The target is Zinc finger CCHC domain-containing protein 17.

Target sequence: MTQPKEDREPLGGFVASVTEYGAFIKIPGCRKQGLVHKTHMSSCRVDKPSEMVDVGDKVWVKVIGKEMKDDKLKLSLSMKVVNQGTGKDLDPNNVVRGEEEKTHV

Starting minibinder sequence: PSKKARIWAIFLRLKNRILRIRRSGRRLSQKEIARMIEEVLDEVERRGLILYIEEASSDFYNELDDDEELKQIFMIIWYVGKMRAEAARRAAQ

Predicted structure:
């Protein structure tokens, strides 16, 4: 699947659940929830995601990973790359990535 | 059995344990779920299978029916499993 231009822009969403690893976010117009891993909740270290967000909170996120196979979608999201007060994109060149896929030689 | 099949056996054990607990009427806390996830990831790693976890967990996730709790659990396993696999690759350098 091609990443359209809108996947590189901040989106509004709601916290659907909070786990020990981060939060699942419901994005309006998307049937699948995305995962914000706790390392992507804030530029500061986050030990307890439940201290950062509650179910029902409105948050700003950016898609940092999208995996599609057999019409099954896995969305990886980031809160730390968006100003949570304004919705401004803090990483317009998409330097921050969801998971480390780097291979060392 | 294939490396994927060996990982899936571990995943099926987790899924069946969760379903058994649910049938008993007991709710799992997020801390209990985290412990169960860590046990699965640790076992996959101990068996030397961690480098195969991304494909195995992605395929397992895609086979799940409408069960949001299980989908969230296995999406976490997929996400965190990739991080562990990357760490294992780096440690082998």
């Amino acid at each position: 699947m091609t990443q359209p231009k809108e996947d590189r822009e901040p989106l509004g969403g709601f916290v659907a659940s909070v786990t020990e690893y981060g939060a699942f976010i419901k994005i309006p117009g998307c049937r699948k929830q995305g995962l914000v891993h706790k390392t992507h909740m804030s530029s500061c270290r986050v030990d307890k995601p439940s201290e950062m967000v509650d179910v029902g909170d409105k948050v700003w996120v950016k898609v940092i990973g999208k995996e599609m196979k057999d019409d099954k979608l896995k969305l990886s999201l980031s809160m730390k790359v968006v100003n949570q007060g304004t919705g401004k994109d803090l990483d317009p060149n998409n330097v921050v990535r969801g998971e480390e896929e780097k291979t060392h030689v | 059995p294939s490396k994927k099949a060996r990982i899936w056996a571990i995943f099926l054990r987790l899924k069946n344990r969760i379903l058994r607990i649910r049938r008993s009427g007991r709710r799992l806390s997020q801390k209990e779920i985290a412990r169960m996830i860590e046990e699965v990831l640790d076992e996959v790693e101990r068996r030397g299978l961690i480098l195969y976890i991304e494909e195995a967990s992605s395929d397992f996730y895609n086979e799940l029916d409408d069960d949001e709790e299980l989908k969230q659990i296995f999406m976490i396993i997929w996400y965190v499993g990739k991080m562990r696999a990357e760490a294992a690759r780096r440690a082998a350098q």

Nothing here is measured in a lab: every structure and outcome is a computer prediction.

## Step 1: Positions 61 and 83

Q: What do Tyr61Phe and Met83Leu do to the starting binder?

A: Predicted affinity decreases sharply. In the parent sequence, Tyr61 on helix 3 rests against target Lys74, and Met83 on helix 4 against target His37. The variant cannot be placed reliably on the target, and this step alone cannot separate the two changes.

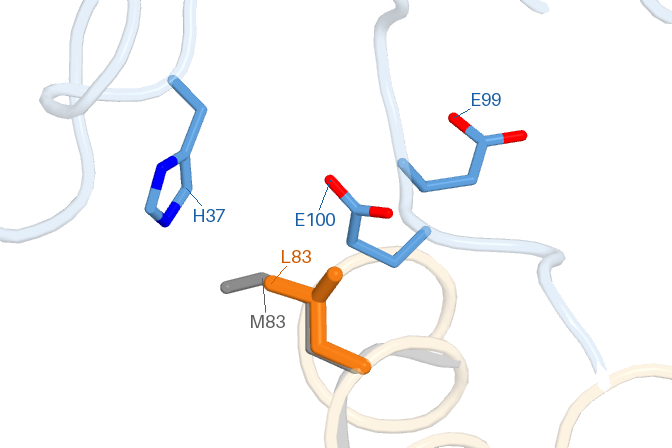
Met83Leu overlaid on the parent's pose, with the old side chain gray, the new one orange, and target His37, Glu99 and Glu100 blue. These views use one predicted model apiece and draw its polar contacts as dashes; a bond that most other predictions lack is treated as absent in the text.

## Step 2: Position 76

Q: How does Ile76Tyr, on helix 4, fare?

A: It is predicted to bind far worse. Ile76 nestles among target Thr19, Tyr21 and Phe24. No dependable binding mode emerges with tyrosine, whose ring may be too bulky for that space.

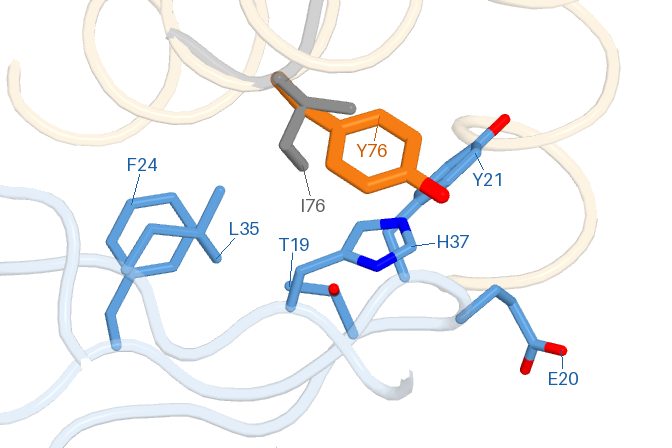
Ile76Tyr overlaid on the parent's pose, near target Thr19, Tyr21 and Phe24.

## Step 3: Positions 34, 61 and 68

Q: What about Ala34Thr, Tyr61Phe and Glu68Phe together?

A: The trio comes out far behind in the prediction. Ala34 on helix 2 lies against target Glu20 and Tyr21, with a backbone hydrogen bond to the latter, while Glu68 on helix 4 only grazes target Gln33. Threonine might crowd that close fit, but the variant's placement is uncertain and Tyr61Phe is again present.

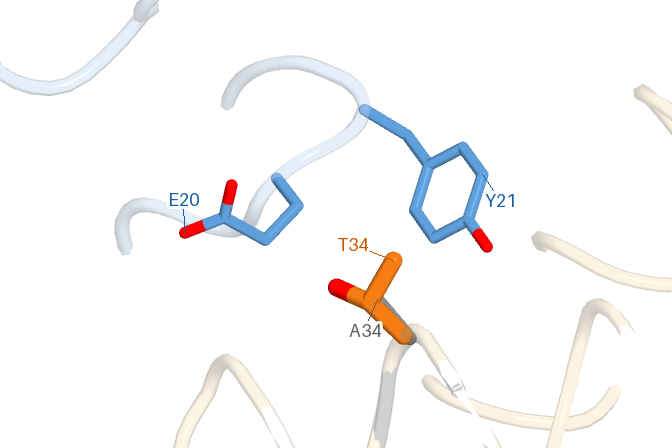
Ala34Thr overlaid on the parent's pose, beside target Glu20 and Tyr21.

## Step 4: Positions 58, 61 and 72

Q: What happens with Ser58Asp, Tyr61Asp and Gln72Val?

A: They are predicted to diminish binding greatly. The binder's Ser58 hydrogen-bonds to target Lys74, and its Gln72 hydrogen-bonds to target Ser17 and Gln33 while touching Phe24. Valine's side chain cannot make such bonds, and aspartate lacks Tyr61's ring. Either loss could matter, but there is no trustworthy complex to inspect.

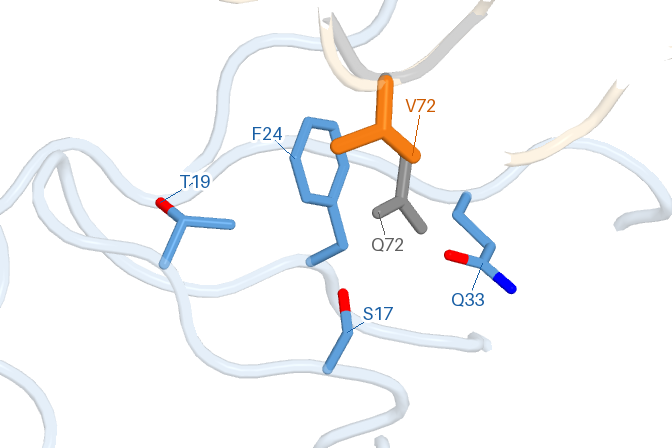
Gln72Val overlaid on the parent's pose, with target Ser17, Phe24 and Gln33.

## Step 5: Position 61

Q: What does Tyr61Phe do by itself?

A: Predicted affinity decreases steeply. Phenylalanine keeps the ring that meets target Lys74 and lacks only the hydroxyl, yet the binder no longer settles into a clear position. The hydroxyl seems important, although the starting contacts show no partner for it. This change could be enough to explain steps 1 and 3.

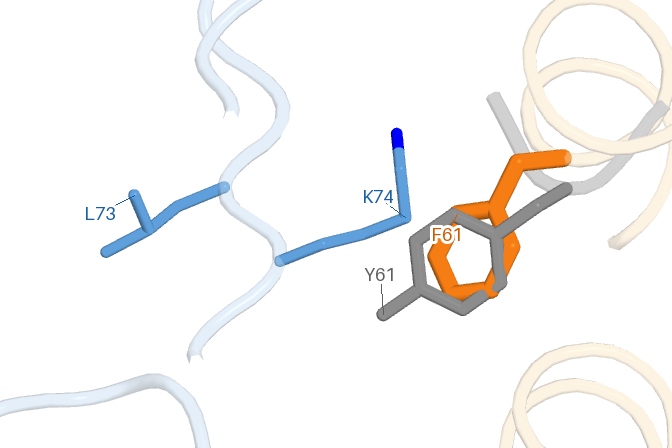
Tyr61Phe overlaid on the parent's pose, next to target Leu73 and Lys74.

## Step 6: Positions 57 and 61

Q: And if Ser57Ala accompanies Tyr61Phe?

A: The pair scores far below the parent sequence. Ser57 on helix 3 has no lasting contact with the target. With alanine there, a binder missing the Tyr61 hydroxyl still finds no convincing fit.

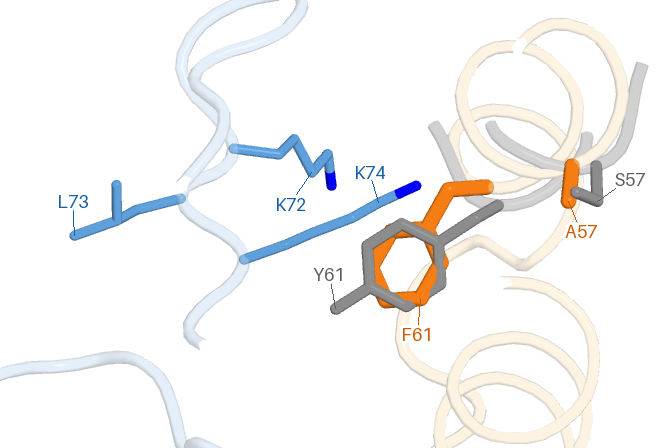
Tyr61Phe and Ser57Ala, with target Lys72, Leu73 and Lys74.

## Step 7: Position 86

Q: What is the effect of Glu86Tyr, on helix 4?

A: The variant is predicted to bind much worse. Glu86 only brushes target Lys102, and the new complex is too uncertain to read. A lost charge attraction may contribute, but so faint a contact hardly explains the drop.

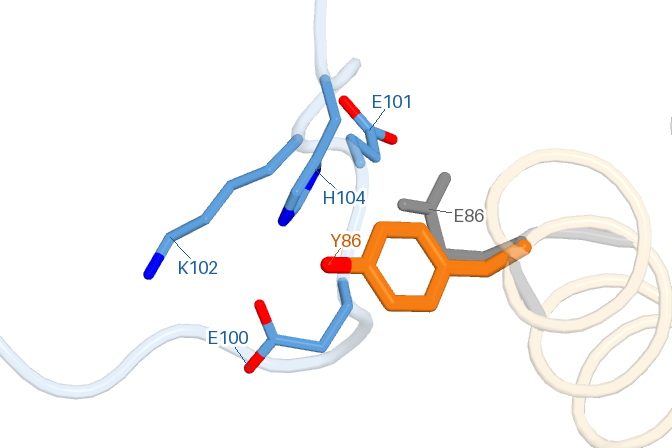
Glu86Tyr overlaid on the parent's pose, near target Glu100, Glu101, Lys102 and His104.

## Step 8: Positions 65, 71 and 83

Q: How do Asp65Glu, Lys71Glu and Met83Leu fare together?

A: Predicted affinity increases, and this becomes the parent sequence. Lys71 on helix 4 sits near another positive charge, target Lys32, whereas Glu71 forms salt bridges with target Lys32 and Lys72. The binder's loop residue 65 now just reaches target Lys72, and its residue 83 shifts from target His37 to Glu99.

Elsewhere, binder Tyr61 gains a hydrogen bond to the backbone of target Leu73, suggesting a job for its hydroxyl, and binder Leu64 gains a backbone hydrogen bond to target Lys72. Turning repulsion into attraction is a plausible cause of the gain, though Lys71Glu is never tested alone.

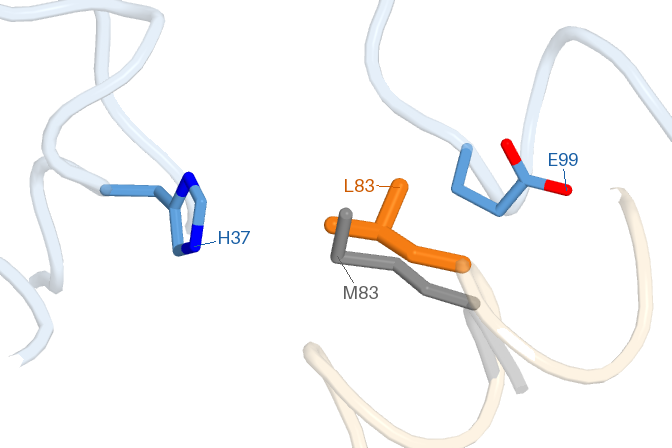
Met83Leu, with target His37 and Glu99.

## Step 9: Position 57

Q: What does Ser57Ala do by itself?

A: It is predicted to boost binding and is carried forward. Neither residue touches the target steadily. Alanine favors helices, so it may stabilize helix 3, a benefit that Tyr61Phe could have masked in step 6. Target Glu67 now lies against binder Trp78, though also near the like-charged binder Glu54.

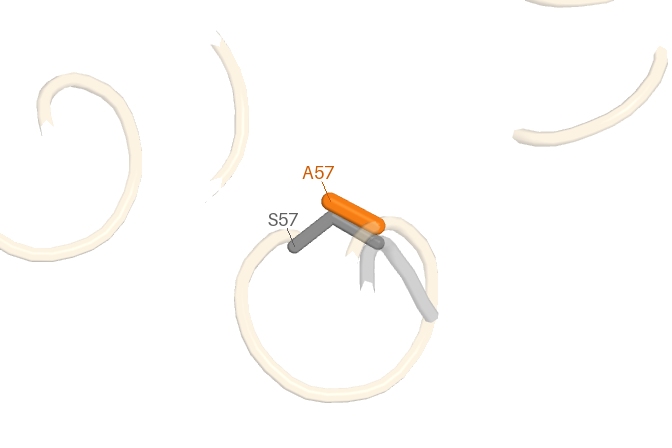
Ser57Ala, with no target residue close enough to draw.

## Step 10: Positions 61 and 72

Q: What follows from Tyr61Met and Gln72Met?

A: The variant comes out far behind in the prediction. Met61 still touches target Lys74 but gives up tyrosine's contacts with target Lys72 and Leu73, including the backbone hydrogen bond. Met72 stays against target Phe24 but loses the hydrogen bond to target Gln33. Nonpolar contact alone appears insufficient at one or both positions.

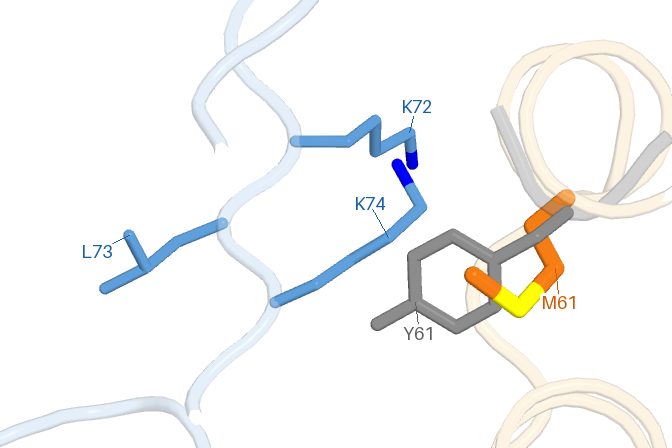
Tyr61Met, beside target Lys72, Leu73 and Lys74.

## Step 11: Positions 38 and 90

Q: How about Glu38Phe with Arg90Ile?

A: Predicted affinity decreases greatly. Glu38 on helix 2 hydrogen-bonds to target Tyr21, which phenylalanine merely skims. On helix 4, neither Arg90 in this parent sequence nor Ile90 holds a target contact. The lost hydrogen bond is the likelier cause, but the changes are not separated.

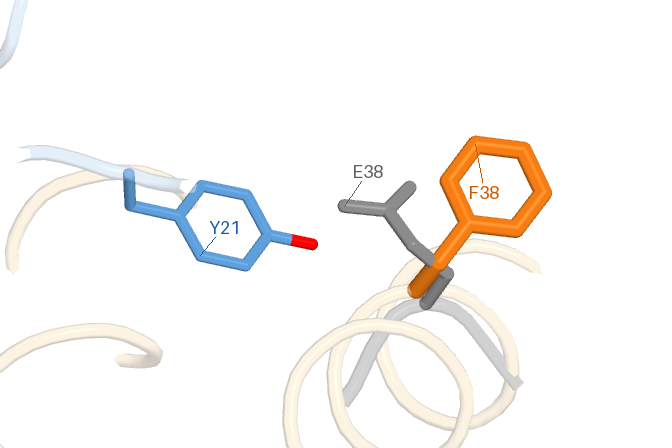
Glu38Phe, next to target Tyr21.

## Step 12: Positions 11 and 16

Q: What do Phe11Leu and Asn16Glu, both on helix 1, do?

A: The design is predicted to bind better, so both join the parent sequence. Neither position engages the target before or after, although binder Glu65 gains a backbone hydrogen bond to target Lys72. An effect through the binder's fold or overall charge is possible, but the contacts do not settle it.

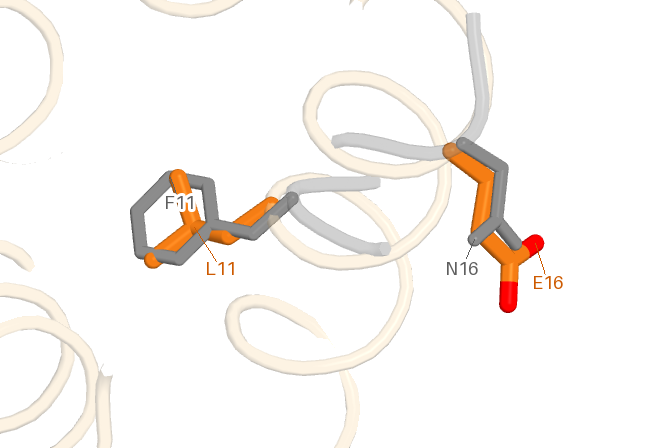
Phe11Leu and Asn16Glu, with no target residue near enough to show.

## Step 13: Positions 71, 72 and 79

Q: What happens when helix 4 takes Glu71Tyr, Gln72Arg and Tyr79Leu?

A: The result scores far below the parent sequence. Tyrosine cannot replace Glu71's salt bridges to target Lys32 and Lys72, arginine adds positive charge near that lysine-bearing patch, and leucine is smaller than the Tyr79 ring that covers target Leu35 and His37. All three are suspects, since the variant has no reliable placement.

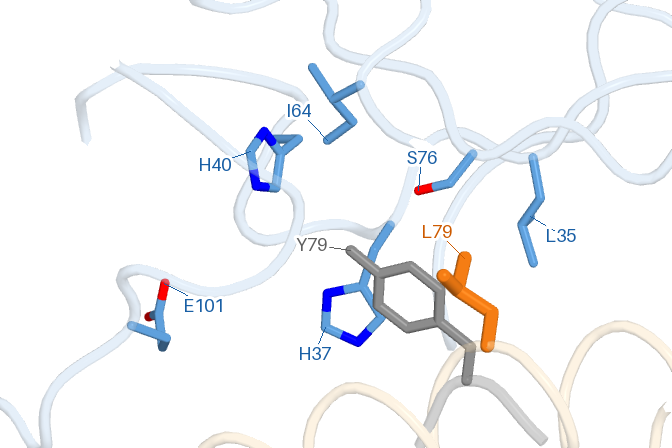
Tyr79Leu, with nearby target residues including Leu35 and His37.

## Step 14: Positions 66, 68 and 72

Q: Where do Asp66Gln, Glu68Asn and Gln72Ser leave the binder?

A: They are predicted to diminish binding severely. Asp66, in the binder's loop, forms a salt bridge with target Lys32, while neutral glutamine makes only glancing contacts. Binder positions 68 and 72 both lose hydrogen bonds to target Gln33, though Ser72 still meets target Phe24. Polarity alone seems inadequate here without suitable charge and reach.

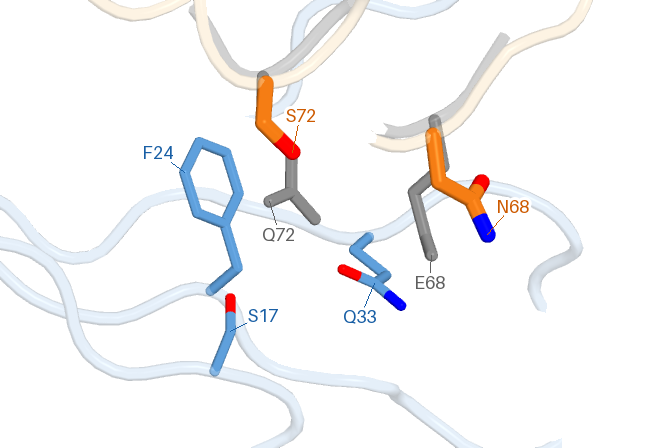
Gln72Ser and Glu68Asn, with target Ser17, Phe24 and Gln33.

## Step 15: Position 76

Q: How does Ile76Val compare?

A: Predicted affinity decreases, though less than with the other losing changes. Valine is one carbon smaller, and it keeps target Tyr21 and Phe24 but no longer reaches Thr19. Together with step 2, this suggests a site closely matched to isoleucine's size.

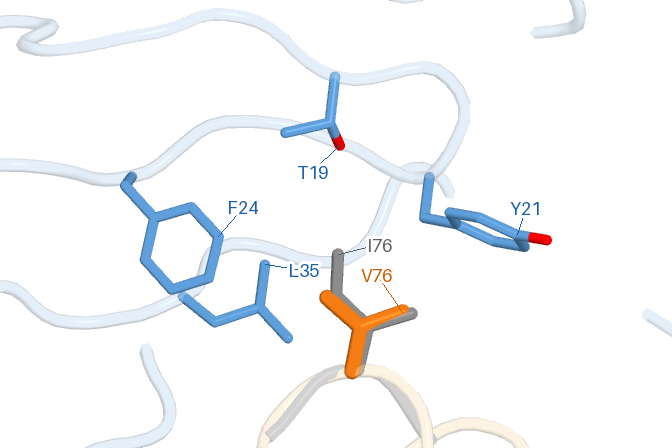
Ile76Val, among target Thr19, Tyr21, Phe24 and Leu35.

## Step 16: Positions 76 and 83

Q: What about Ile76Thr with Leu83Glu?

A: This pair is predicted to bind far worse. Thr76 retains only target Tyr21, losing Thr19 and Phe24. Binder residue 83 scarcely meets target His37 as either leucine or glutamate. A small polar side chain in a largely hydrophobic site probably explains much of the loss, although the new charge at 83 may contribute.

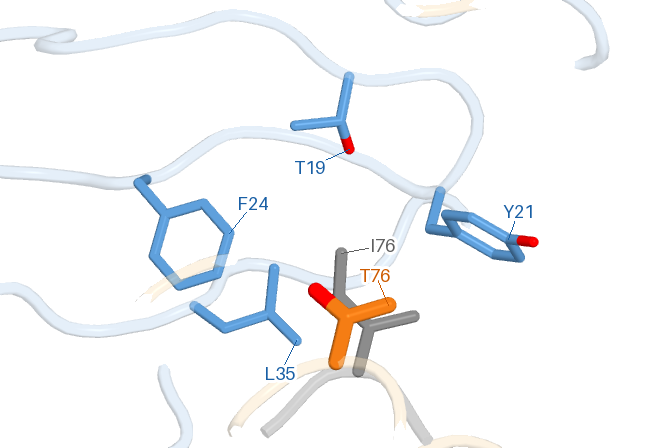
Ile76Thr, among target Thr19, Tyr21, Phe24 and Leu35.

## What this target wants

The best design comes from step 12 and is predicted to bind far better than the start. It carries Phe11Leu, Asn16Glu, Ser57Ala, Asp65Glu, Lys71Glu and Met83Leu.

Final sequence: PSKKARIWAILLRLKERILRIRRSGRRLSQKEIARMIEEVLDEVERRGLILYIEEAASDFYNELEDDEELEQIFMIIWYVGKLRAEAARRAAQ

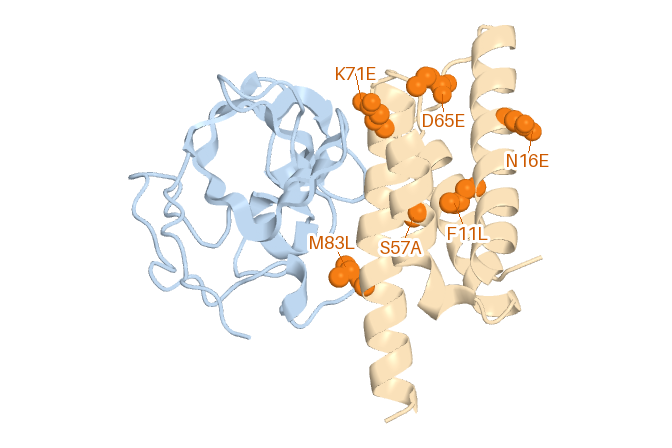
The final complex, with the target pale blue, the binder pale orange and side chains that differ from the start as orange spheres.

The predictions favor a well-fitted hydrophobic center on binder helix 4. Ile76 suits target Thr19, Tyr21 and Phe24 better than larger tyrosine or smaller valine. Around it, binder Met75, Trp78, Tyr79 and Val80 extend the modelled packing, though none is tested alone. Helix 2 surrounds target Tyr21 with Ala34, Ile37 and a hydrogen-bonding Glu38. On helix 3, position 61 favors tyrosine, with a ring to lie against target Lys74 and a hydroxyl to reach the backbone of target Leu73.

Beside this center, the predictions favor acidic binder residues at 66 and 71 facing the target's Lys32 and Lys72 patch, and polar side chains at 68 and 72 long enough to hydrogen-bond with target Gln33. Positions with little or no direct contact matter too, with alanine preferred over serine at binder position 57 and glutamate over tyrosine at 86. The changes to avoid are removing the Tyr61 hydroxyl, resizing Ile76 and, on the evidence of combined changes, placing positive charge near the target's lysines or giving up the surrounding salt bridges and hydrogen bonds.